# Fitting a nanobody to a DUF3368 domain-containing protein

How does a binder grip a surface that mixes charged side chains, greasy patches and exposed backbone? This site on a DUF3368 domain-containing protein poses that problem, since polar groups that give up water need new partners in return.

Target sequence: MIVISDTSAITNLASINKLALLPLLYQQVIIPEAVYRELVDIEPPVPGSAEVQAASWLEVKLITNREVVERLQTEVRLDPGESEAIALVLELGADLLLIDERRGRAEADRLGIKITGLLGILVEAKR

Starting nanobody: QVQLVESGGGLVQPGRSLRLSCAASGYTGIPKIMAWYRQAPGKQRELVASIGLLGSTDYADSVKGRFTISRDNGKNTVYLQMNSLKPEDTAVYYCNVRYRDYWGQGTQVTVSS

Predicted starting complex, target first:
């Protein structure tokens, strides 16, 4: 199972001290470089910044198809993290995208990408 | 404390090769993204190559096909194999933990007849 995350799912879980649910449910989560930058290269620090730098269950993967990212940014007006996350799903054939932002969710759905967000993660964890 | 130590620079003729190494110590865990930058005299520091924890890579257009970045996570070391060197590759090469303020002291690469 290949699980990719956008920034919003990580910061939302971290802000309620539930980031550990990600390795519990998915074992390993992949993020693109733009998402990693949004998490660690910002002042003041966002929730989860220190945790994602240390987490052995979080992998960062660099996008190879920049044309897809550029189309999502210019034609769909997605931000860099959302654009790279969706592009990485397509590149890897990922099974699930963790994303909470409305426009990113809508585009992922249009492309047939399976998505979930903070609420879906919490529901899945409650069994 | 985090320390990055570059090595492998030198003076070489055009068309030759060099291999740079950067050993990281004092970092908690394994850096997610490592990078090589370079700075030529009178120019701004520029990204040359970066590599993710799982080996995904990205290169500046000026070095694609000639340079190869790699890493050994067991040694916390990143490498830059530089082939077909040109005079315009002359610069101080720096190792960096991407998106963090951890830099080495640099190693000089000079490509000249």
């Amino acid at each position: 199972m290949i699980v990719i995350s956008d920034t919003s799912a990580i910061t939302n879980l971290a802000s309620i001290n539930k980031l550990a649910l990600l390795p519990l449910l998915y074992q390993q989560v992949i993020i693109p470089e733009a998402v990693y930058r949004e998490l660690v290269d910002i002042e003041p620090p966002v929730p989860g910044s220190a945790e994602v730098q240390a987490a052995s269950w979080l992998e960062v993967k660099l996008i190879t198809n920049r044309e897809v990212v550029e189309r999502l940014q210019t034609e769909v007006r997605l931000d860099p993290g959302e654009s790279e996350a969706i592009a990485l799903v397509l590149e890897l054939g990922a099974d699930l995208l963790l994303i909470d932002e409305r426009r990113g969710r809508a585009e992922a759905d249009r492309l047939g990408i399976k998505i979930t967000g903070l609420l879906g993660i919490l529901v899945e964890a409650k069994r | 404390q985090v320390q990055l130590v570059e090595s492998g620079g030198g003076l070489v003729q055009p068309g030759r090769s060099l291999r740079l190494s950067c050993a990281a110590s004092g970092y908690t865990g394994i850096p997610k993204i490592m990078a090589w930058y370079r700075q030529a005299p009178g120019k701004q520091r520029e990204l040359v190559a970066s590599i993710g924890l799982l080996g995904s890579t990205d290169y500046a257009d000026s070095v694609k096909g000639r340079f190869t970045i790699s890493r050994d996570n067991g040694k916390n070391t990143v490498y830059l194999q530089m082939n077909s060197l040109k005079p315009e590759d002359t610069a101080v090469y720096y190792c960096n933990v991407r998106y963090r303020d951890y830099w080495g002291q640099g190693t000089q690469v000079t490509v000249s007849s």

All structures and outcomes here are computed predictions, not measurements. Numbering runs sequentially along each chain, without an antibody scheme. Each variant is made from, and compared with, the best design so far, called the template.

## 1. S56D

Q: Binder Ser56, in CDR2, grazes target Val60 and Lys61. Does S56D favour or disfavour binding?

A: It favours predicted binding, and the variant becomes the template. Asp56 rests against target Leu62 and hydrogen-bonds to its backbone, which may anchor the loop.

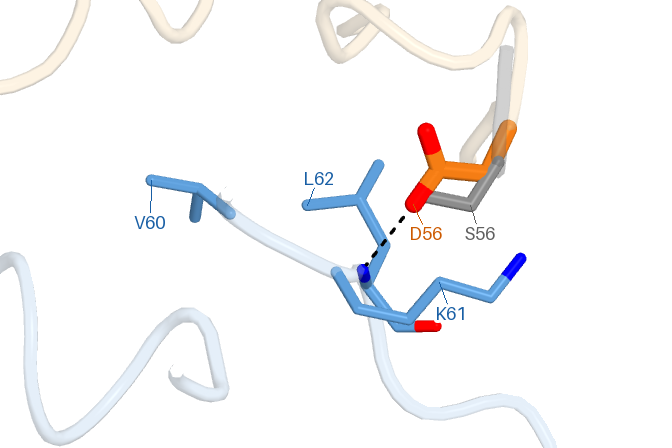
S56D, with the old side chain gray, the new one orange, and target Val60, Lys61 and Leu62 blue. Each close-up shows one of several predicted models, with close polar atoms joined by dashes; the text counts only contacts that most of the models share.

## 2. K32R/R98I

Q: Binder Lys32 (CDR1) contacts target Tyr36 and Val60 and hydrogen-bonds to the backbone of Ala55 and Leu58. Binder Arg98 (CDR3) forms a salt bridge with target Glu33. Is K32R/R98I stronger or weaker?

A: Far weaker in prediction, with no reliable pose. Losing the salt bridge or crowding the lysine's niche could each be responsible.

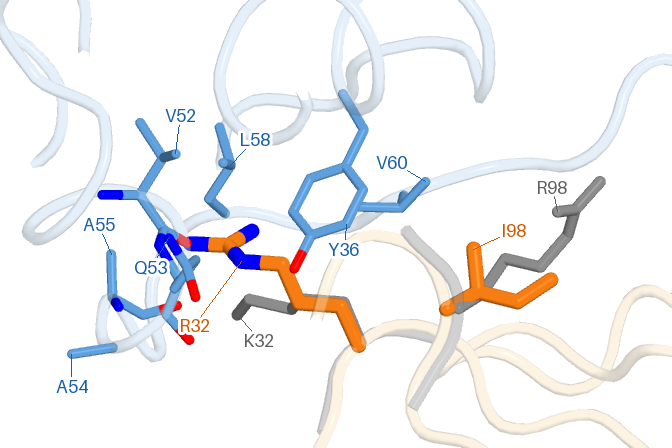
K32R/R98I laid onto the template's pose, near target Tyr36, Ala55, Leu58 and Val60.

## 3. T28D/D56S

Q: Binder Thr28 (CDR1) has no lasting contact, while Asp56 holds target Leu62. What is the consequence of T28D/D56S?

A: Reduced predicted binding. Asp28 finds no partner, and Ser56 contacts target Lys61 and Leu62, keeping the backbone bond. The contacts leave the drop unexplained, though the charge at binder position 56 may matter.

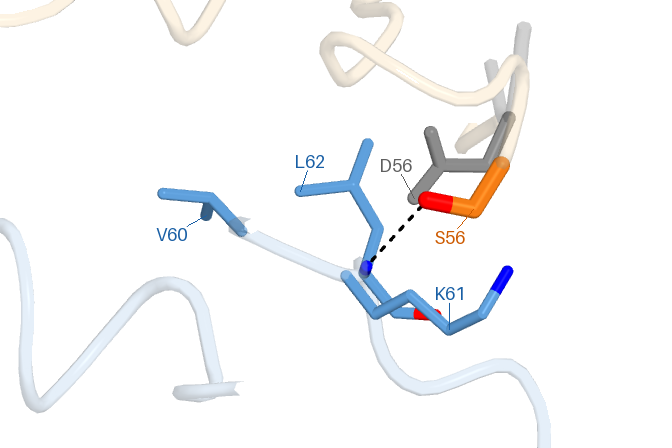
D56S beside target Val60, Lys61 and Leu62.

## 4. L53V

Q: Binder Leu53, in CDR2, makes no persistent contact. Is L53V a help, a hindrance or neither?

A: A predicted help, and the template takes it up. Val53 only brushes target Glu59, so its compact, branched shape may simply suit the loop better.

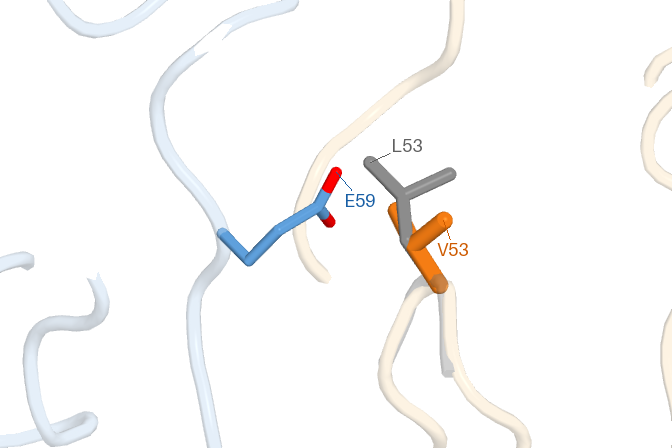
L53V beside target Glu59.

## 5. Y99E/R100L

Q: In CDR3, binder Tyr99 hydrogen-bonds to target Glu33 and lies against Tyr36, Arg37 and Asp41. Binder Arg100 hydrogen-bonds to target Gln53. Which binds more strongly, Y99E/R100L or the template?

A: The template, as modelled. Glu99 retains target Tyr36 and Arg37, and Leu100 skims target Tyr36 and Val40. The pose shifts, rearranging CDR1 contacts and breaking binder Asp56's backbone bond. Losing the broad aromatic ring plausibly contributes.

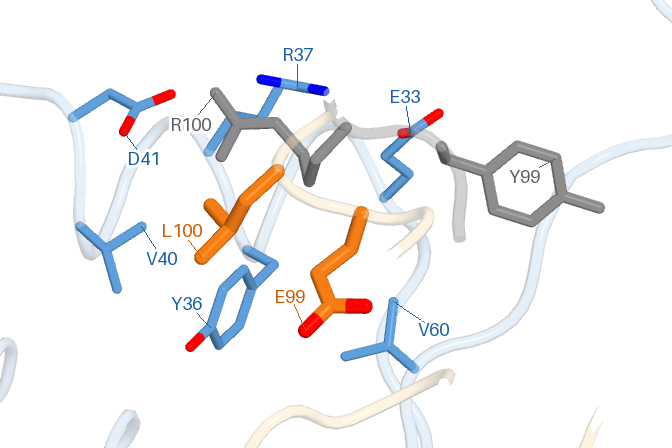
Y99E/R100L, with the old binder laid onto the new pose, near target Glu33, Tyr36, Arg37 and Val40.

## 6. G52D

Q: Binder Gly52, in CDR2, lightly touches target Leu62. Does G52D favour or disfavour binding?

A: It strongly disfavours predicted binding. Asp52 contacts target Lys61 and Leu62 and bonds to the Leu62 backbone, while binder Asp56 loses its hold there. Adding a carboxylate near Asp56 without a salt bridge may be costly.

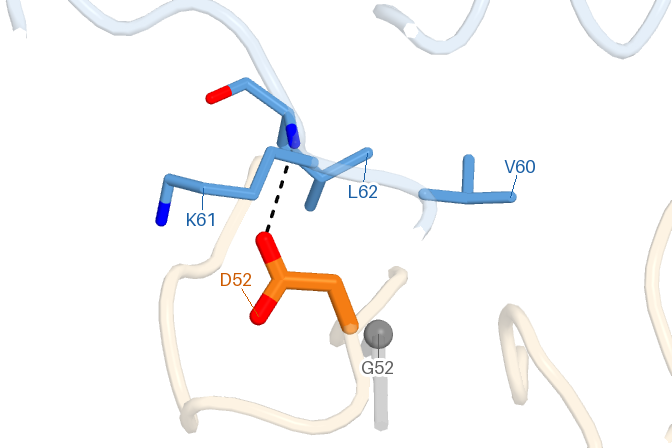
G52D beside target Val60, Lys61 and Leu62.

## 7. R98L

Q: Binder Arg98 pairs with target Glu33. Is the R98L variant stronger or weaker?

A: It is predicted to be much weaker and has no dependable pose. Leucine cannot balance a carboxylate, suggesting that this salt bridge helps position the nanobody.

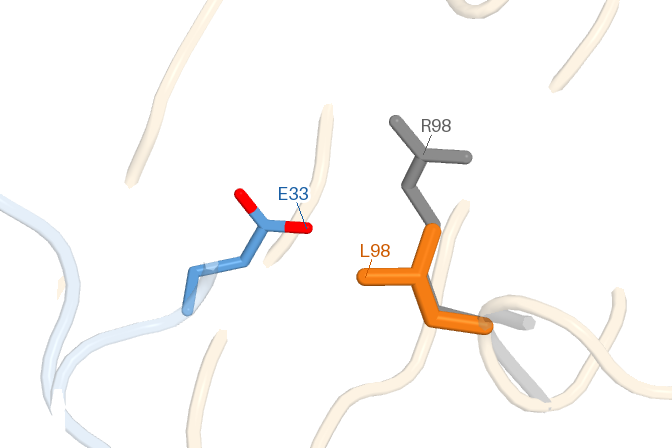
R98L beside target Glu33.

## 8. D56E

Q: Binder Asp56 bonds to the backbone of target Leu62. What does D56E do to binding?

A: Predicted binding falls sharply, and the pose becomes uncertain. Glutamate keeps the charge but adds a methylene, probably overshooting the backbone partner.

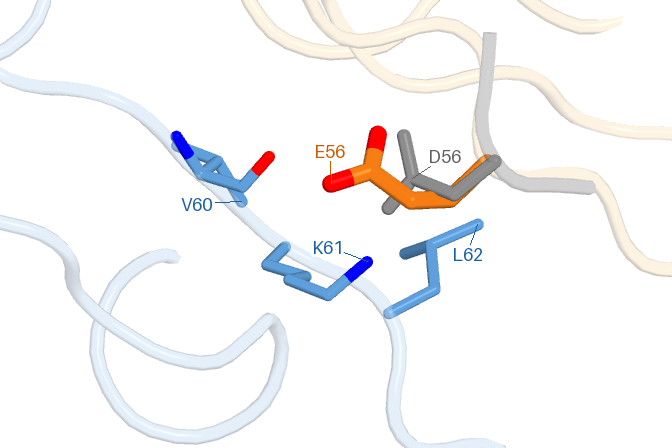
D56E beside target Val60, Lys61 and Leu62.

## 9. G52N/D56N

Q: Binder Gly52 grazes target Leu62, and binder Asp56 hydrogen-bonds to it. Is G52N/D56N a help or a hindrance?

A: A large predicted hindrance, leaving no trustworthy pose. Added bulk or lost charge could be the cause, and this pair cannot separate them.

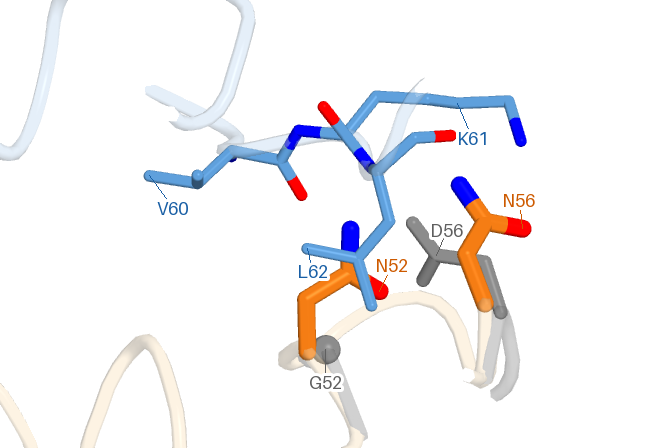
G52N/D56N laid onto the template's pose, near target Val60, Lys61 and Leu62.

## 10. G52S

Q: Binder Gly52 sits at the fringe of target Leu62. How does G52S rank against the template?

A: They look equivalent in prediction, so the template stays. Ser52 just reaches target Val60; a small neutral side chain seems tolerated but adds little.

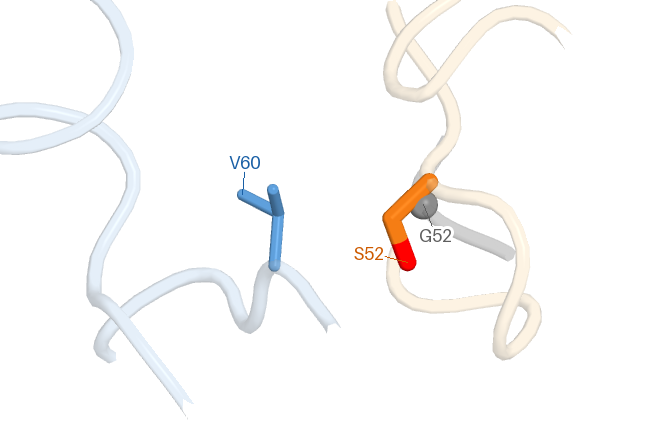
G52S beside target Val60.

## 11. Y27W/R98H

Q: Binder Tyr27 (CDR1) brushes target Gln53, and binder Arg98 pairs with target Glu33. Does Y27W/R98H favour or disfavour binding?

A: It heavily disfavours modelled binding, and no clear pose emerges. Histidine, shorter and mostly neutral, probably cannot replace the salt bridge, although tryptophan may also contribute.

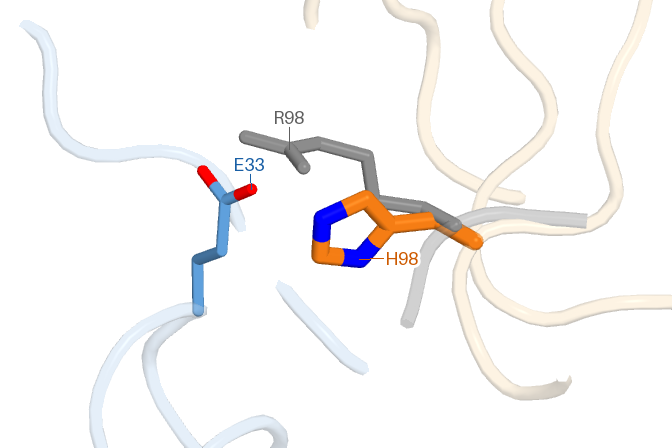
R98H laid onto the template's pose, beside target Glu33.

## 12. G52D/L54R

Q: In CDR2, binder Gly52 and Leu54 make glancing contact with target Leu62 and Glu59, respectively. Is G52D/L54R stronger or weaker?

A: Far stronger in prediction, and it becomes the template. Arg54 forms a salt bridge with target Glu59. Asp52 forms one with target Lys61 and takes over the Leu62 backbone bond. Binder Asp56 moves to target Thr64, and binder Arg100 releases target Gln53.

G52D alone is harmful, so Arg54 may balance the loop's charge and let it complement the target strand. L54R is not tested alone, so its share remains unknown.

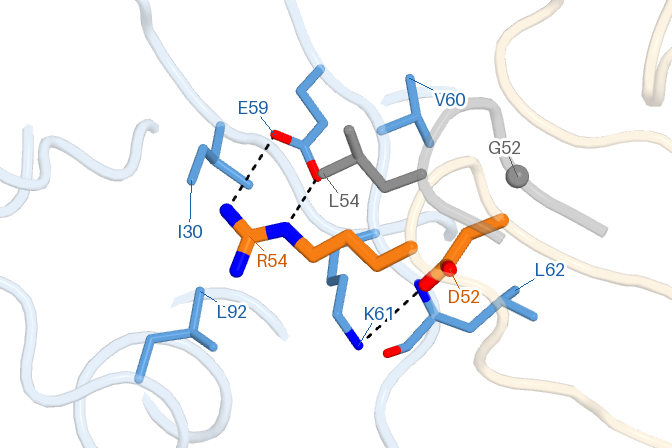
G52D/L54R beside target Glu59, Val60, Lys61 and Leu62.

## 13. V53L

Q: Binder Val53 now nestles against target Glu59. What follows from V53L?

A: Greatly reduced predicted binding. Leu53 meets target Val60 instead, and binder Ile33 loses target Glu33. As in variant 4, the smaller valine seems to fit better.

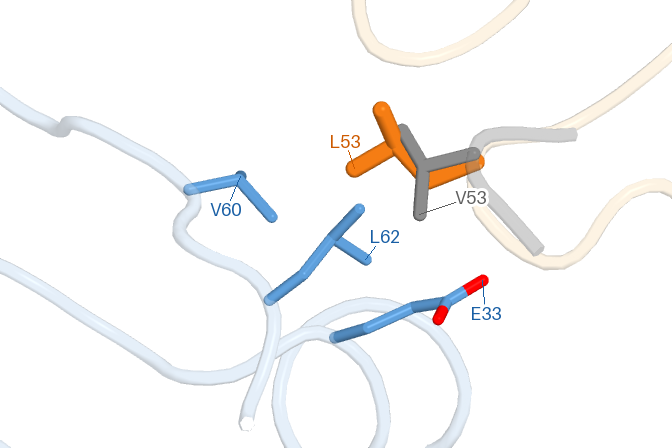
V53L, with the old binder laid onto the new pose, near target Glu33, Val60 and Leu62.

## 14. T28D

Q: Binder Thr28 lacks a steady partner. Is T28D a help, a hindrance or neither?

A: Neither, by prediction. Asp28 also stays clear of the target, which suggests that D56S drives the loss in variant 3.

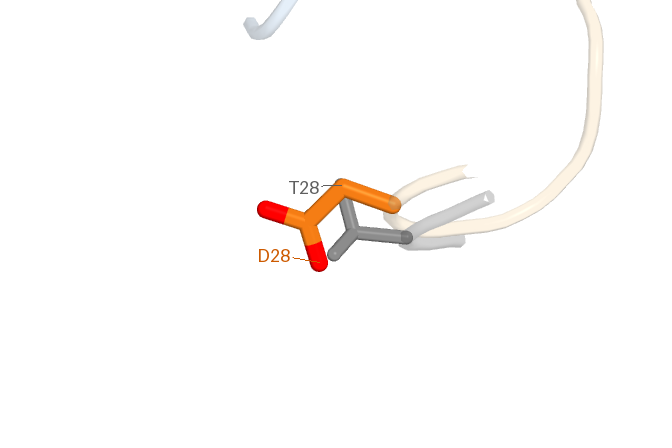
T28D, with no target residue close enough to draw.

## 15. I33L

Q: Binder Ile33, in CDR1, lies against target Glu33, Val60 and Leu62. Which binds more strongly, I33L or the template?

A: Neither; predicted binding is about equal, and Ile33 stays. Leu33 loses target Val60 but keeps the others, while binder Lys32 and Arg100 gain target Gln53, perhaps compensating.

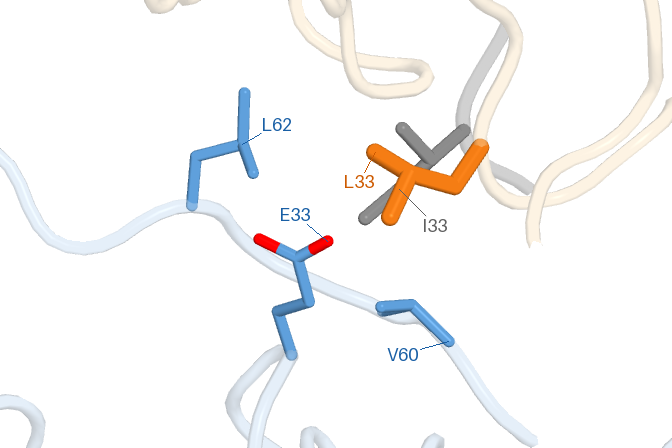
I33L beside target Glu33, Val60 and Leu62.

## 16. T28D/I33L

Q: Binder Thr28 is unengaged, while Ile33 touches target Glu33, Val60 and Leu62. Does T28D/I33L favour or disfavour binding?

A: It does neither in the model, and the template stands. Asp28 remains free and Leu33 again loses target Val60. Binder Lys32 now leans on target Leu58, and binder Arg100 bonds to target Gln53, apparently an even trade.

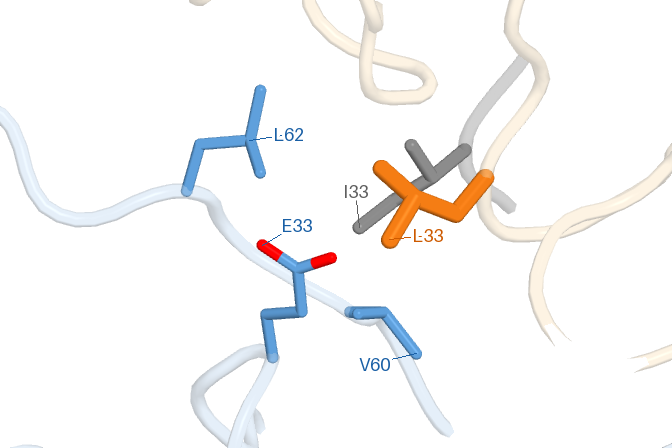
I33L in the paired variant, beside target Glu33, Val60 and Leu62.

## 17. I51L

Q: Binder Ile51, in CDR2, scarcely reaches target Leu62. Is I51L stronger or weaker?

A: Much weaker as computed, without a reliable pose. So slight a contact cannot explain this; isoleucine may support the loop's shape.

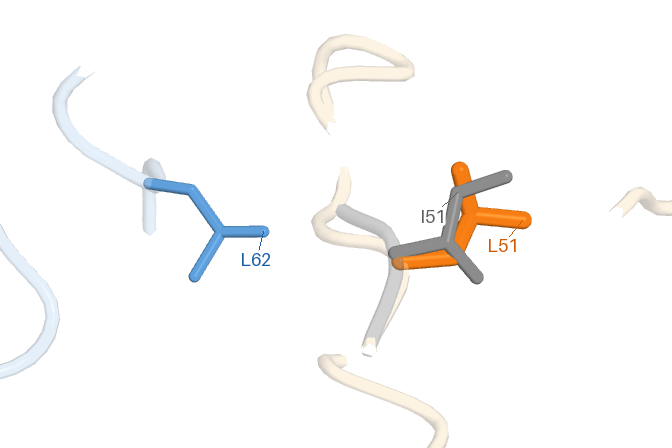
I51L laid onto the template's pose, beside target Leu62.

## 18. D58S/Y99G

Q: Binder Asp58 (CDR2) grazes target Leu62, while binder Tyr99 spans target Glu33, Tyr36, Arg37, Val40 and Asp41. What is the consequence of D58S/Y99G?

A: Sharply reduced predicted binding. Ser58 settles against target Leu62, but Gly99 only skims target Tyr36, Val40 and Gln53. New contacts elsewhere probably cannot replace the ring, though neither substitution is tested alone.

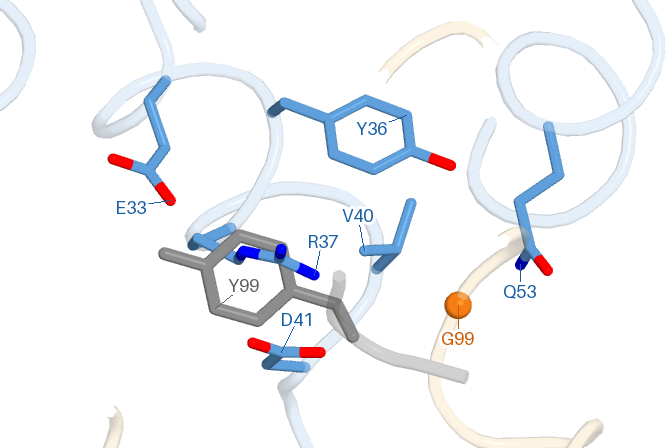
Y99G beside target Glu33, Tyr36, Arg37, Val40, Asp41 and Gln53.

## What this target wants

The best design is variant 12, carrying G52D/L53V/L54R/S56D, and it is predicted to bind far better than the start.

Final sequence: QVQLVESGGGLVQPGRSLRLSCAASGYTGIPKIMAWYRQAPGKQRELVASIDVRGDTDYADSVKGRFTISRDNGKNTVYLQMNSLKPEDTAVYYCNVRYRDYWGQGTQVTVSS

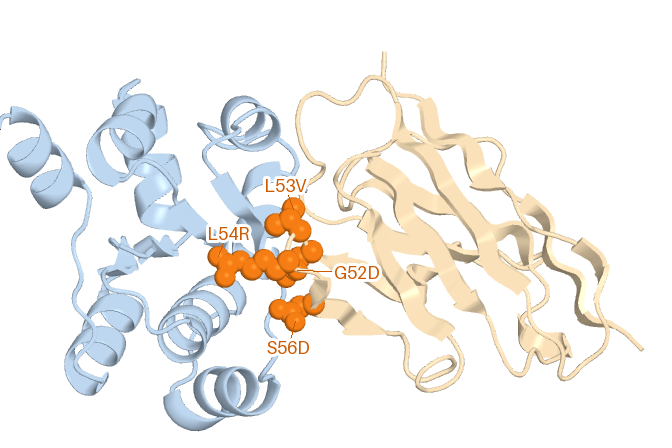
The final complex, with the target pale blue, the binder pale orange and the substituted side chains as orange spheres.

The predictions favour a CDR2 that complements the target strand's charges. Binder Arg54 pairs with target Glu59, while binder Asp52 and Asp56 pair with target Lys61. Asp52 also bonds to the target's Leu62 backbone, and compact Val53 rests against target Glu59.

Along the target helix, they favour positive Arg98 on the binder opposite target Glu33, with aromatic Tyr99 beside it. In CDR1, binder Lys32 bonds to target backbone, and position 33 accepts either hydrophobic isoleucine or leucine.

The predictions discourage replacing binder Arg98, lengthening Asp56, putting leucine at 51 or 53, or adding Asp52 without Arg54. Variants that remove Tyr99 or neutralise Asp56 also fare worse, though always alongside another substitution.